Side-chain replacements in a minibinder against a glutamine amidotransferase domain

The target is a bacterial protein containing a glutamine amidotransferase domain. Its site consists of two largely hydrophobic strands and the loops and helices around them.

Target sequence: MAAQEVLCFARSLPCTSSNIEVFDLLSGAPSTLALKRTDVVLIGGSGEHSVVRGGPWLSRALDTMTELYAKSRPTFASCWGFQAMAQALGGTVVTDRDRAEVGTAWVELTHDGEADPVFGPLGKRFRVPIGHEDVVTQIPKSARLLASSDLVENQAFVFLDKPIYATQFHPELNRADLVARLTKYTEYLPLTGHKSIKEFEDSTPETPESESILPRFLKEVLGD

Starting 64-residue minibinder: MPFTPEEERRNARNRARFRELLRANGIDVPPEGEAYEGTPNITVIFADGDVEDWARLFIRLLRR

The two are predicted to dock like this:
């Protein structure tokens, strides 16, 4: 999954510009009309907001996940979005600090992951950018598990017969982004097992397979 | 539920920042409230996350 492959996917997008809207769910939910106009939804993570701890924002966020599912909107959810999607559709999310993963992790595709058109081309085992203390202990019944790590079984799933993917890890980040994020949130450094940002940076690999996931997903759901 | 005025201001700041980052990197985006016909509509959602991470992703995917 070289940088050339990622570049080739970018060139297959239907334009040099995309109509991109950005919503912060702490600021409210996108309207039903805004979602109807949307061809693809990408759901990102959160620094401080936990599905497990909840808050007044949570019910709006879960209603949005349920609407995306019910309408079969093409969706990719990472990290917090993975946990929110799981919780909304019948999964279970818990805090488990013994299974926290920060930095990079190895993930291995399941049988279903190897058969999946987005995940299958990645190869059986690859490194991913990751950062979480909460885990999904049960994915929704309507989903297929695509990938696991040694420490955390539930790393990626897709809903049956819907173009809705979710990953605990961060395919939206490259190596530089991951290092920059850890520099901003230095309290998480001990969870990487490294003594300094420099030690972390020196030991952190590139993650080309992970970085190809979102381009592959976009090509799959946008077509052509 | 409609956005409160403060929620609308936060969303507006995030949209402006996202668009600013894309334009500063040579990505053509439509004026706010408009859409290029024939171009896919993509909605990015996060819960108090870093809009810059998503902007950098799209800069990598769309750069000229």
């Amino acid at each position: 999954m070289a940088a050339q492959e990622v570049l080739c996917f970018a060139r297959s997008l239907p334009c040099t510009s995309s109509n991109i809207e950005v919503f912060d769910l702490l600021s409210g939910a996108p309207s039903t009309l805004a979602l109807k106009r949307t061809d693809v939804v990408l759901i990102g993570g959160s620094g401080e907001h936990s599905v497990v701890r909840g808050g007044p924002w949570l019910s709006r966020a879960l209603d949005t996940m349920t609407e995306l599912y019910a309408k079969s909107r093409p969706t990719f959810a990472s990290c917090w979005g993975f946990q929110a999607m799981a919780q909304a559709l019948g999964g279970t999310v818990v805090t488990d600090r013994d299974r926290a993963e920060v930095g990079t992790a190895w993930v291995e595709l399941t049988h279903d992951g190897e058969a999946d058109p987005v995940f299958g081309p990645l190869g059986k085992r690859f490194r991913v950018p990751i950062g979480h203390e909460d885990v999904v202990t049960q994915i929704p019944k309507s989903a297929r598990l695509l990938a696991s790590s040694d420490l955390v079984e539930n790393q990626a799933f897709v809903f049956l017969d819907k173009p809705i993917y979710a990953t605990q890890f961060h395919p939206e980040l490259n190596r530089a982004d991951l290092v920059a994020r850890l520099t901003k949130y230095t309290e998480y450094l001990p969870l990487t097992g490294h003594k300094s940002i420099k030690e972390f940076e020196d030991s952190t690999p590139e993650t080309p397979e992970s970085e190809s996931i979102l381009p592959r997903f976009l090509k799959e759901v946008l077509g052509d | 539920m409609p956005f409160t005025p403060e929620e609308e201001r936060r969303n507006a700041r995030n949209r402006a920042r996202f668009r600013e980052l894309l334009r500063a990197n040579g990505i053509d985006v439509p004026p706010e409230g408009e859409a290029y016909e024939g171009t896919p509509n993509i909605t990015v959602i996060f819960a108090d996350g870093d809009v810059e991470d998503w902007a950098r992703l799209f800069i990598r995917l769309l750069r000229r």

Binder residues 41 to 46 form a strand that pairs with target residues 19 to 25 on one side and 39 to 44 on the other. The binder's first helix lies along target Val22 to Ser27, and its second reaches target Leu42, Glu172 and Arg181. All structures here, and all verdicts on whether binding improves, declines or holds, are computed rather than measured. Each variant is made from, and compared with, the best design so far, called the parent. Replacements always refer to the binder.

1. Asp53Trp leaves predicted binding about level, and the parent stays. On the second helix, the aspartate forms a salt bridge with target Arg181 and touches target Leu173. Tryptophan gives up both but lies against the same arginine, which may offset the loss.

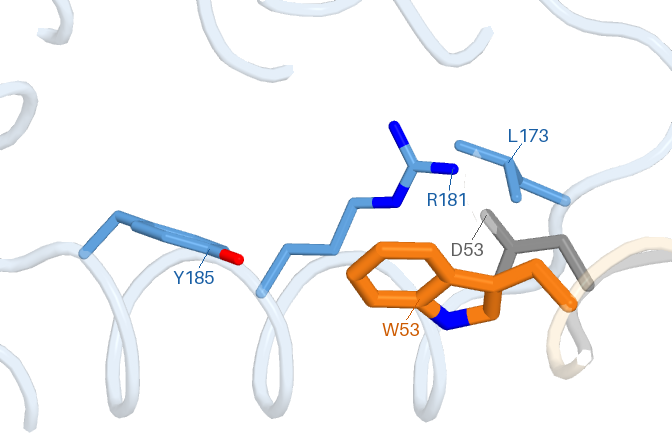
Asp53Trp, with the old side chain in gray, the new one in orange, and target Leu173, Arg181 and Tyr185 in blue. Each close-up shows one of several predicted models, with close polar atoms joined by dashes; some don't hold up in repeat predictions, and the text doesn't count them.

2. Arg10Tyr + Val51Phe is a poorer predicted binder. In the parent, Arg10 of the first helix hydrogen-bonds to target Ser27, while Val51 of the second only grazes target Val22. The variant cannot be placed reliably, so a lost polar contact and crowding by the rings remain only possibilities.

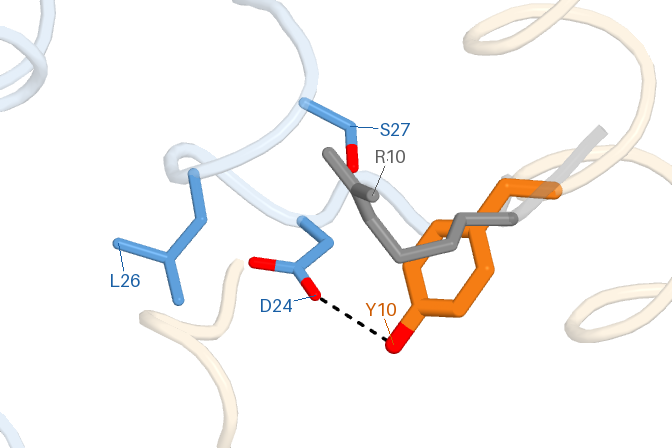
Arg10Tyr with target Asp24, Leu26 and Ser27.

3. Pro40Lys + Trp54Leu gives a poorer predicted binder. Just before the binder strand, lysine keeps the proline's contact with target Leu222 but loses target Pro14. On the second helix, leucine meets target Ala3 and Val6, whereas tryptophan covers target Leu42, Gly44, Glu172 and Leu214. Losing that broad ring is a plausible cost, though neither replacement is tested alone.

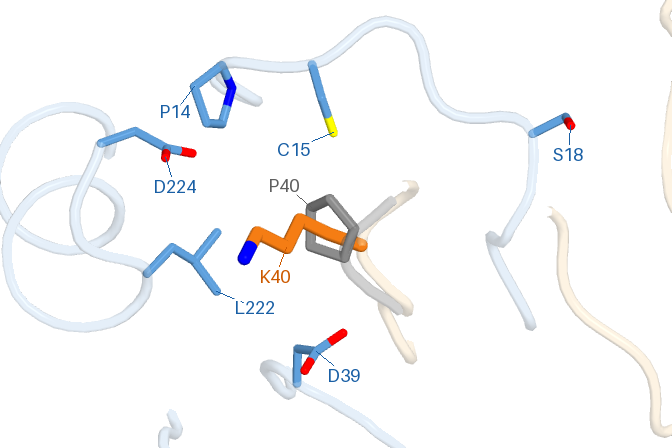
Pro40Lys with nearby target residues, including Pro14, Asp39 and Leu222.

4. With Pro30Tyr + Val44Leu, the design is a poorer predicted binder. The loop tyrosine reaches target Thr16, where proline only skims target Ser18. Leucine preserves the strand pairing and the contact with target Leu42, and adds target Val22. These gains do not explain the decline.

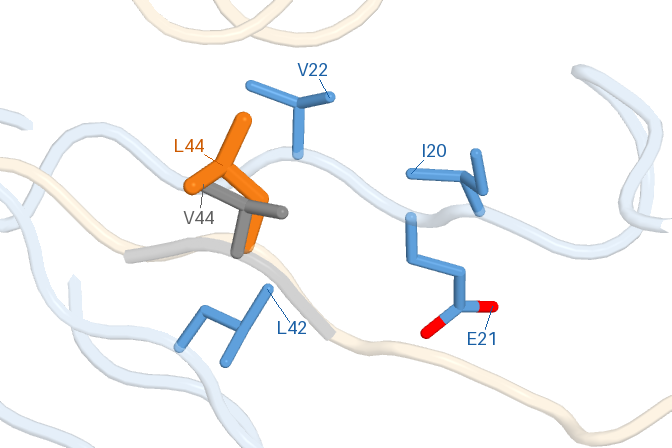
Val44Leu among target Ile20, Glu21, Val22 and Leu42.

5. Ala47Asp is a better predicted binder and becomes the parent. Just past the strand, alanine touches target Trp80 and bonds to target Ser46 through its backbone. Aspartate hydrogen-bonds to that serine with its side chain and rests against target Leu25, while binder Asn11 gains a bond to target Ser27. These interactions apparently outweigh the nearby negative charge of target Asp24.

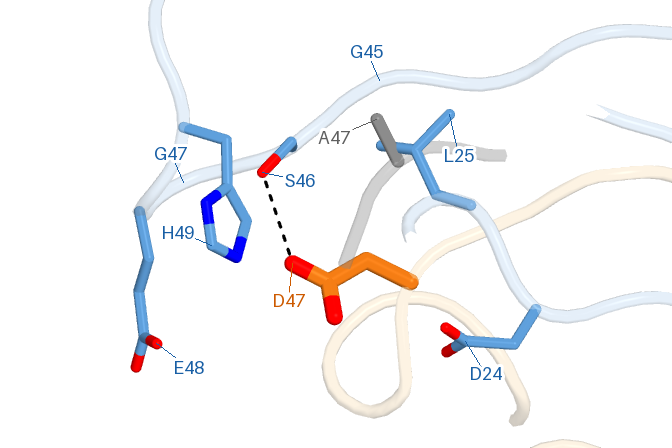
Ala47Asp near target Asp24, Leu25 and Ser46, with the old binder laid onto the new pose.

6. Leu62Phe makes a poorer predicted binder. Near the end of the second helix, either side chain touches target Cys15 and Thr16, so the ring finds no new partner. Elsewhere, binder Asn11 and Arg15 lose hydrogen bonds to target Ser27 and Val22, suggesting that the bulk disturbs the fit at a distance.

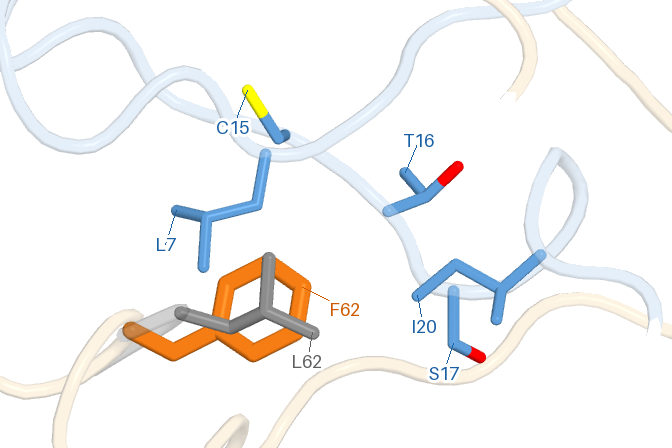
Leu62Phe with target Leu7, Cys15, Thr16, Ser17 and Ile20.

7. Pro40Leu is a far poorer predicted binder. Leucine retains the contacts with target Pro14, Cys15 and Leu222 and adds target Asp39. Its backbone bonds to target Asn19, while that of binder Tyr36 ceases to. The contacts hardly account for so large a drop; proline may be holding the loop in shape as it enters the strand.

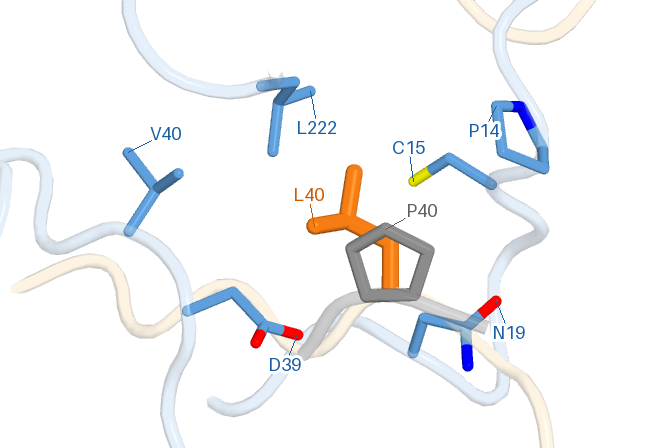
Pro40Leu amid target residues including Pro14, Cys15, Asn19 and Leu222.

8. Val44Arg yields a far poorer predicted binder. The parent's valine sits mid-strand against target Leu42, its backbone paired with target Glu21 and Phe23. No trustworthy arrangement emerges for the variant, but a long, charged side chain probably cannot be accommodated in these nonpolar surroundings.

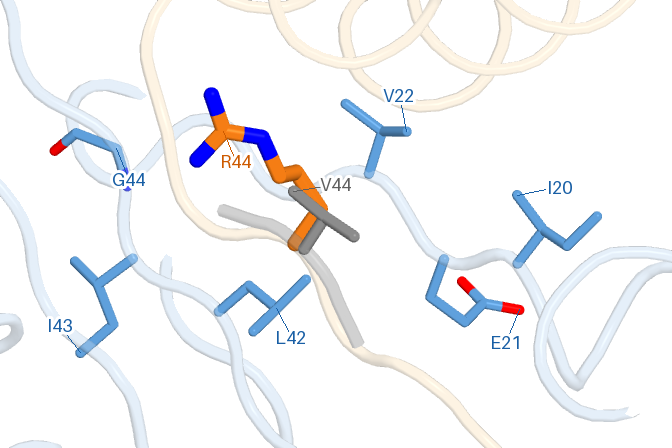
Val44Arg with target Ile20 to Val22 and Leu42 to Gly44.

9. Trp54Lys makes the design a much poorer predicted binder. Tryptophan covers target Leu42, Gly44 and Glu172, whereas the lysine complex is too uncertain to interpret. Although lysine could in principle pair with the glutamate, this result and the earlier leucine variant suggest that a broad aromatic surface matters more.

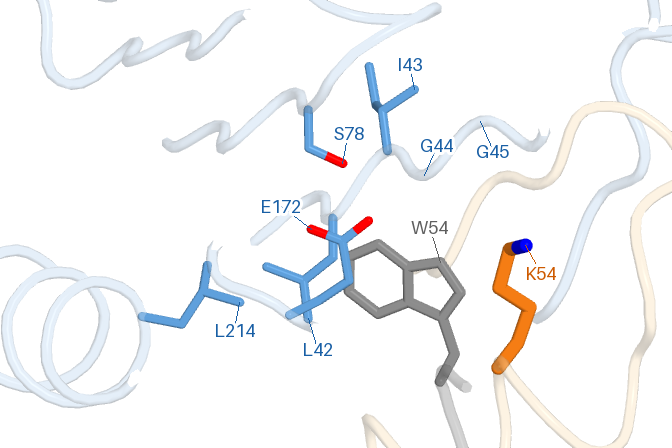
Trp54Lys with target residues including Leu42, Gly44, Glu172 and Leu214.

10. Ala35Arg + Thr39Lys is a better predicted binder, and both replacements carry forward. In the loop before the strand, alanine scarcely reaches the target, while arginine lies against target Asn19 and Arg37 despite the latter's like charge. Lysine keeps the backbone bond to target Asn19 but shifts its packing from target Cys15 and Asn19 to Pro14. Longer reach may help, although the credit cannot be divided.

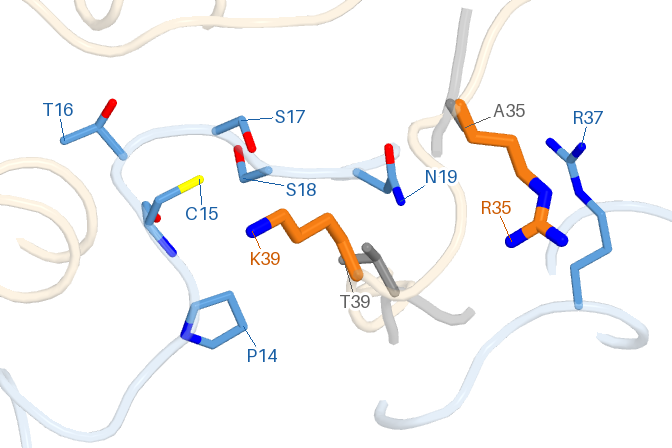
Ala35Arg + Thr39Lys with target Pro14 to Asn19 and Arg37.

11. Ile45Asp produces a poorer predicted binder. This strand isoleucine contacts target Leu25, Pro30 and Ile43. Aspartate bonds to the backbone of target Leu25, but loses the proline contact and approaches target Asp24, while binder Phe46 loses its pairing with target Phe23. Placing a carboxylate among nonpolar groups and beside another acid is probably costly.

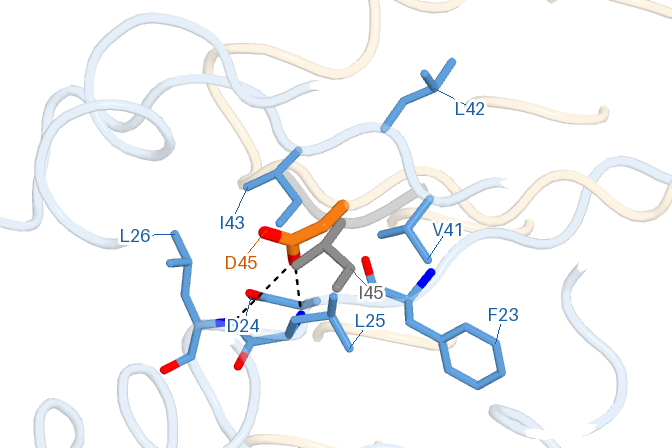
Ile45Asp with target Phe23 to Leu26 and Val41 to Ile43.

12. Asn14Leu gives a better predicted binder, which becomes the parent. On the first helix, asparagine makes only glancing contact with target Val22 and Asp24. Leucine settles against both and against target Phe23. A nonpolar side chain likely covers this strand better, without an amide's need for hydrogen-bond partners.

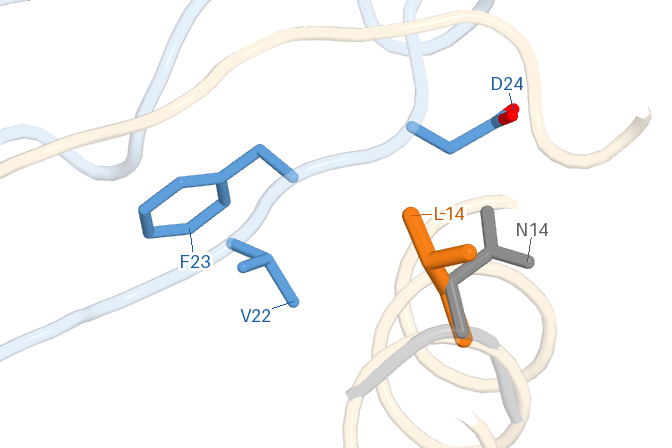
Asn14Leu beside target Val22, Phe23 and Asp24.

13. Asp48Gly is a poorer predicted binder. The aspartate, in the loop after the strand, sits near the like charge of target Asp24, which glycine merely brushes. Removing that repulsion might be expected to help, so local contacts do not explain the result. Glycine may leave the loop too flexible.

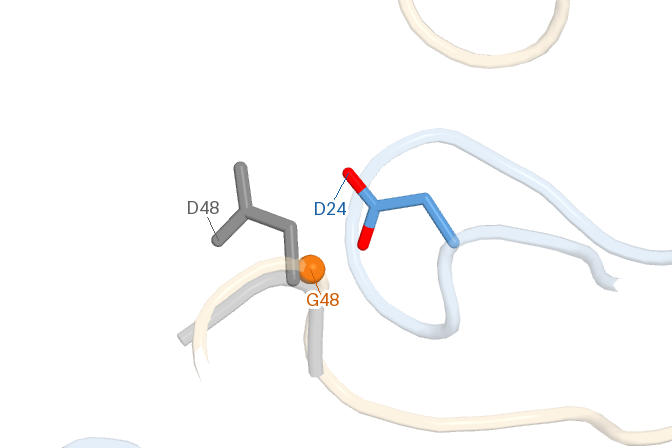
Asp48Gly beside target Asp24.

14. With Asp48His + Leu61Lys, the design is a far poorer predicted binder. Histidine removes the acid near target Asp24 and hydrogen-bonds to target Ser46. On the second helix, lysine loses the leucine's contacts with target Leu13 and Pro215 and finds no lasting partner, and the binder shifts position. The lost hydrophobic contact is a likely cause, but removing binder Asp48 may also contribute.

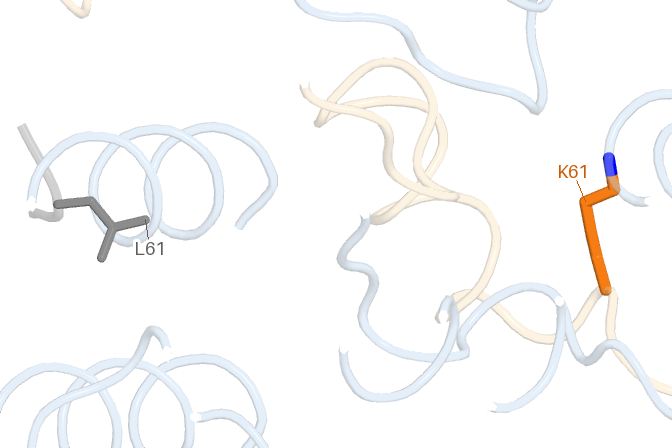
Leu61Lys, with the old binder laid onto the new pose and no target residue close enough to draw.

15. Arg10His + Phe46His makes a poorer predicted binder. Binder His10 hydrogen-bonds to target Asp24, replacing the arginine's salt bridge there and its bond to the backbone of target Leu26. At the strand's end, binder His46 reaches target Gly44 and Gly45 but loses contact with target Val22 and pairing with target Leu25. Either exchange could be responsible.

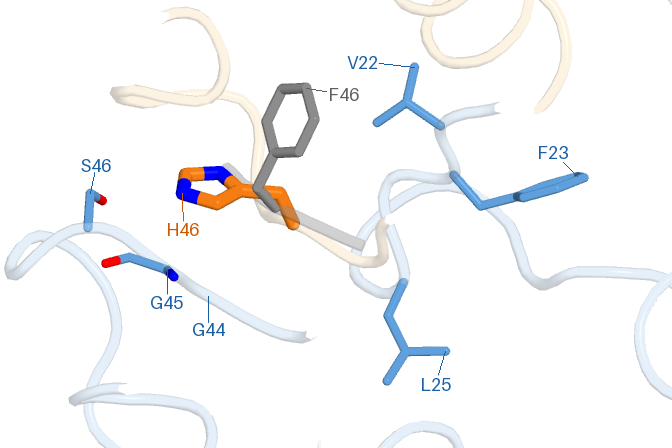
Phe46His with target Val22, Phe23, Leu25 and Gly44 to Ser46.

16. Val44Ile is about as good a predicted binder as the parent, which is retained. Isoleucine keeps the strand pairing and the contacts with target Val22 and Leu42, and adds target Ile20. Like valine, it is nonpolar and beta-branched, which suits a strand and may distinguish it from leucine and arginine here.

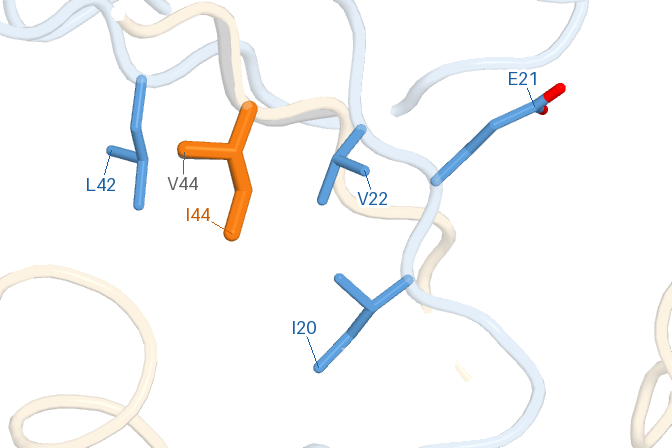
Val44Ile among target Ile20, Glu21, Val22 and Leu42.

17. Phe46Trp + Leu62Phe is a far poorer predicted binder. Tryptophan preserves the pairing and the contact with target Val22, adding target Asp24. Binder Phe62 trades target Ser17 for Leu13, Cys15 and Leu218. Meanwhile, binder Phe3 loses target Pro30 and Ser31, and binder Arg10 its bond to target Leu26. Extra bulk may unsettle the fit, but Leu62Phe was unfavorable alone on an earlier parent, so the tryptophan's share is unclear.

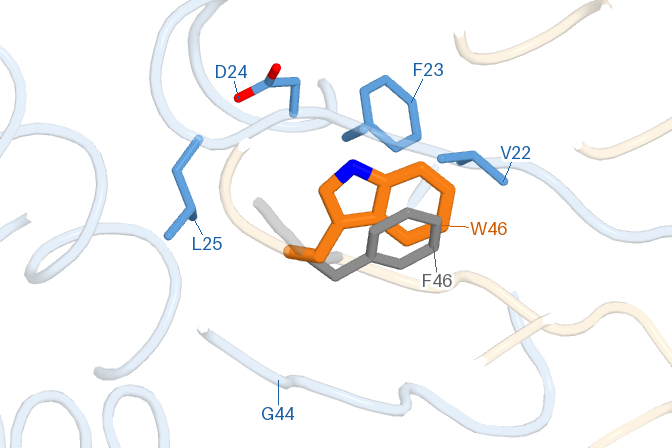
Phe46Trp with target Val22 to Leu25 and Gly44.

18. Gly49Glu leaves predicted binding essentially unchanged and is not kept. This loop position bonds to target Lys184 through its backbone with either residue. The added carboxylate lies near target Glu48, with no evident net penalty.

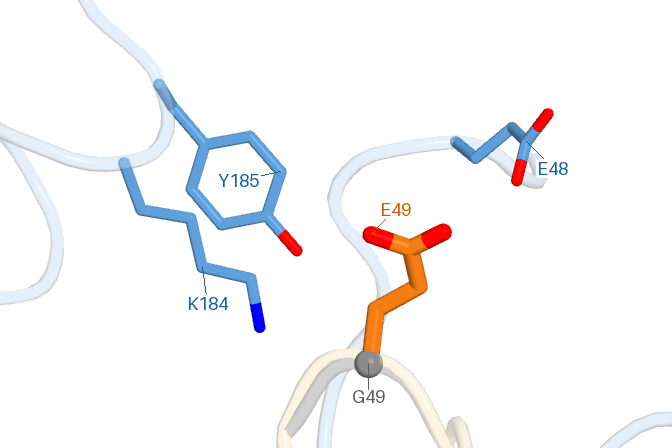
Gly49Glu with target Glu48, Lys184 and Tyr185.

The best design overall is variant 12, carrying Asn14Leu + Ala35Arg + Thr39Lys + Ala47Asp. It is a far better predicted binder than the start, and its interface is modelled with confidence.

Final sequence: MPFTPEEERRNARLRARFRELLRANGIDVPPEGERYEGKPNITVIFDDGDVEDWARLFIRLLRR

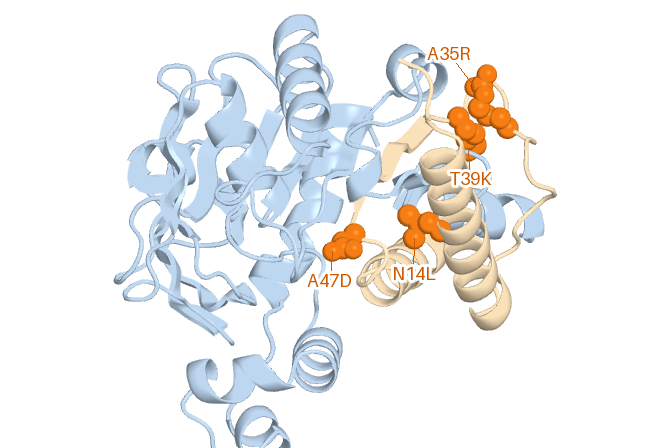
The final complex, with the target in pale blue, the binder in pale orange and side chains that differ from the start as orange spheres.

The predictions favor a binder whose strand, residues 41 to 46, pairs with the target along both edges. They prefer proline leading into it at 40, valine or isoleucine at 44, isoleucine at 45 and, on the evidence of double replacements only, phenylalanine at 46. The binder's helices supply nonpolar cover through Leu14, Trp54 and probably Leu61. Around this core, the favored binder residues are polar: Asp47 to bond with target Ser46, Arg35 and Lys39 together in the loop before the strand, and probably Arg10 opposite target Asp24. Binder positions 49 and 53 each tolerate the one replacement tried.

The predictions argue against charge at binder positions 44, 45 and 54, and probably 61, as well as phenylalanine at 62 and glycine at 48. Added contacts do not by themselves make a better predicted binder, and a nearby like charge in a loop does not necessarily make a poorer one.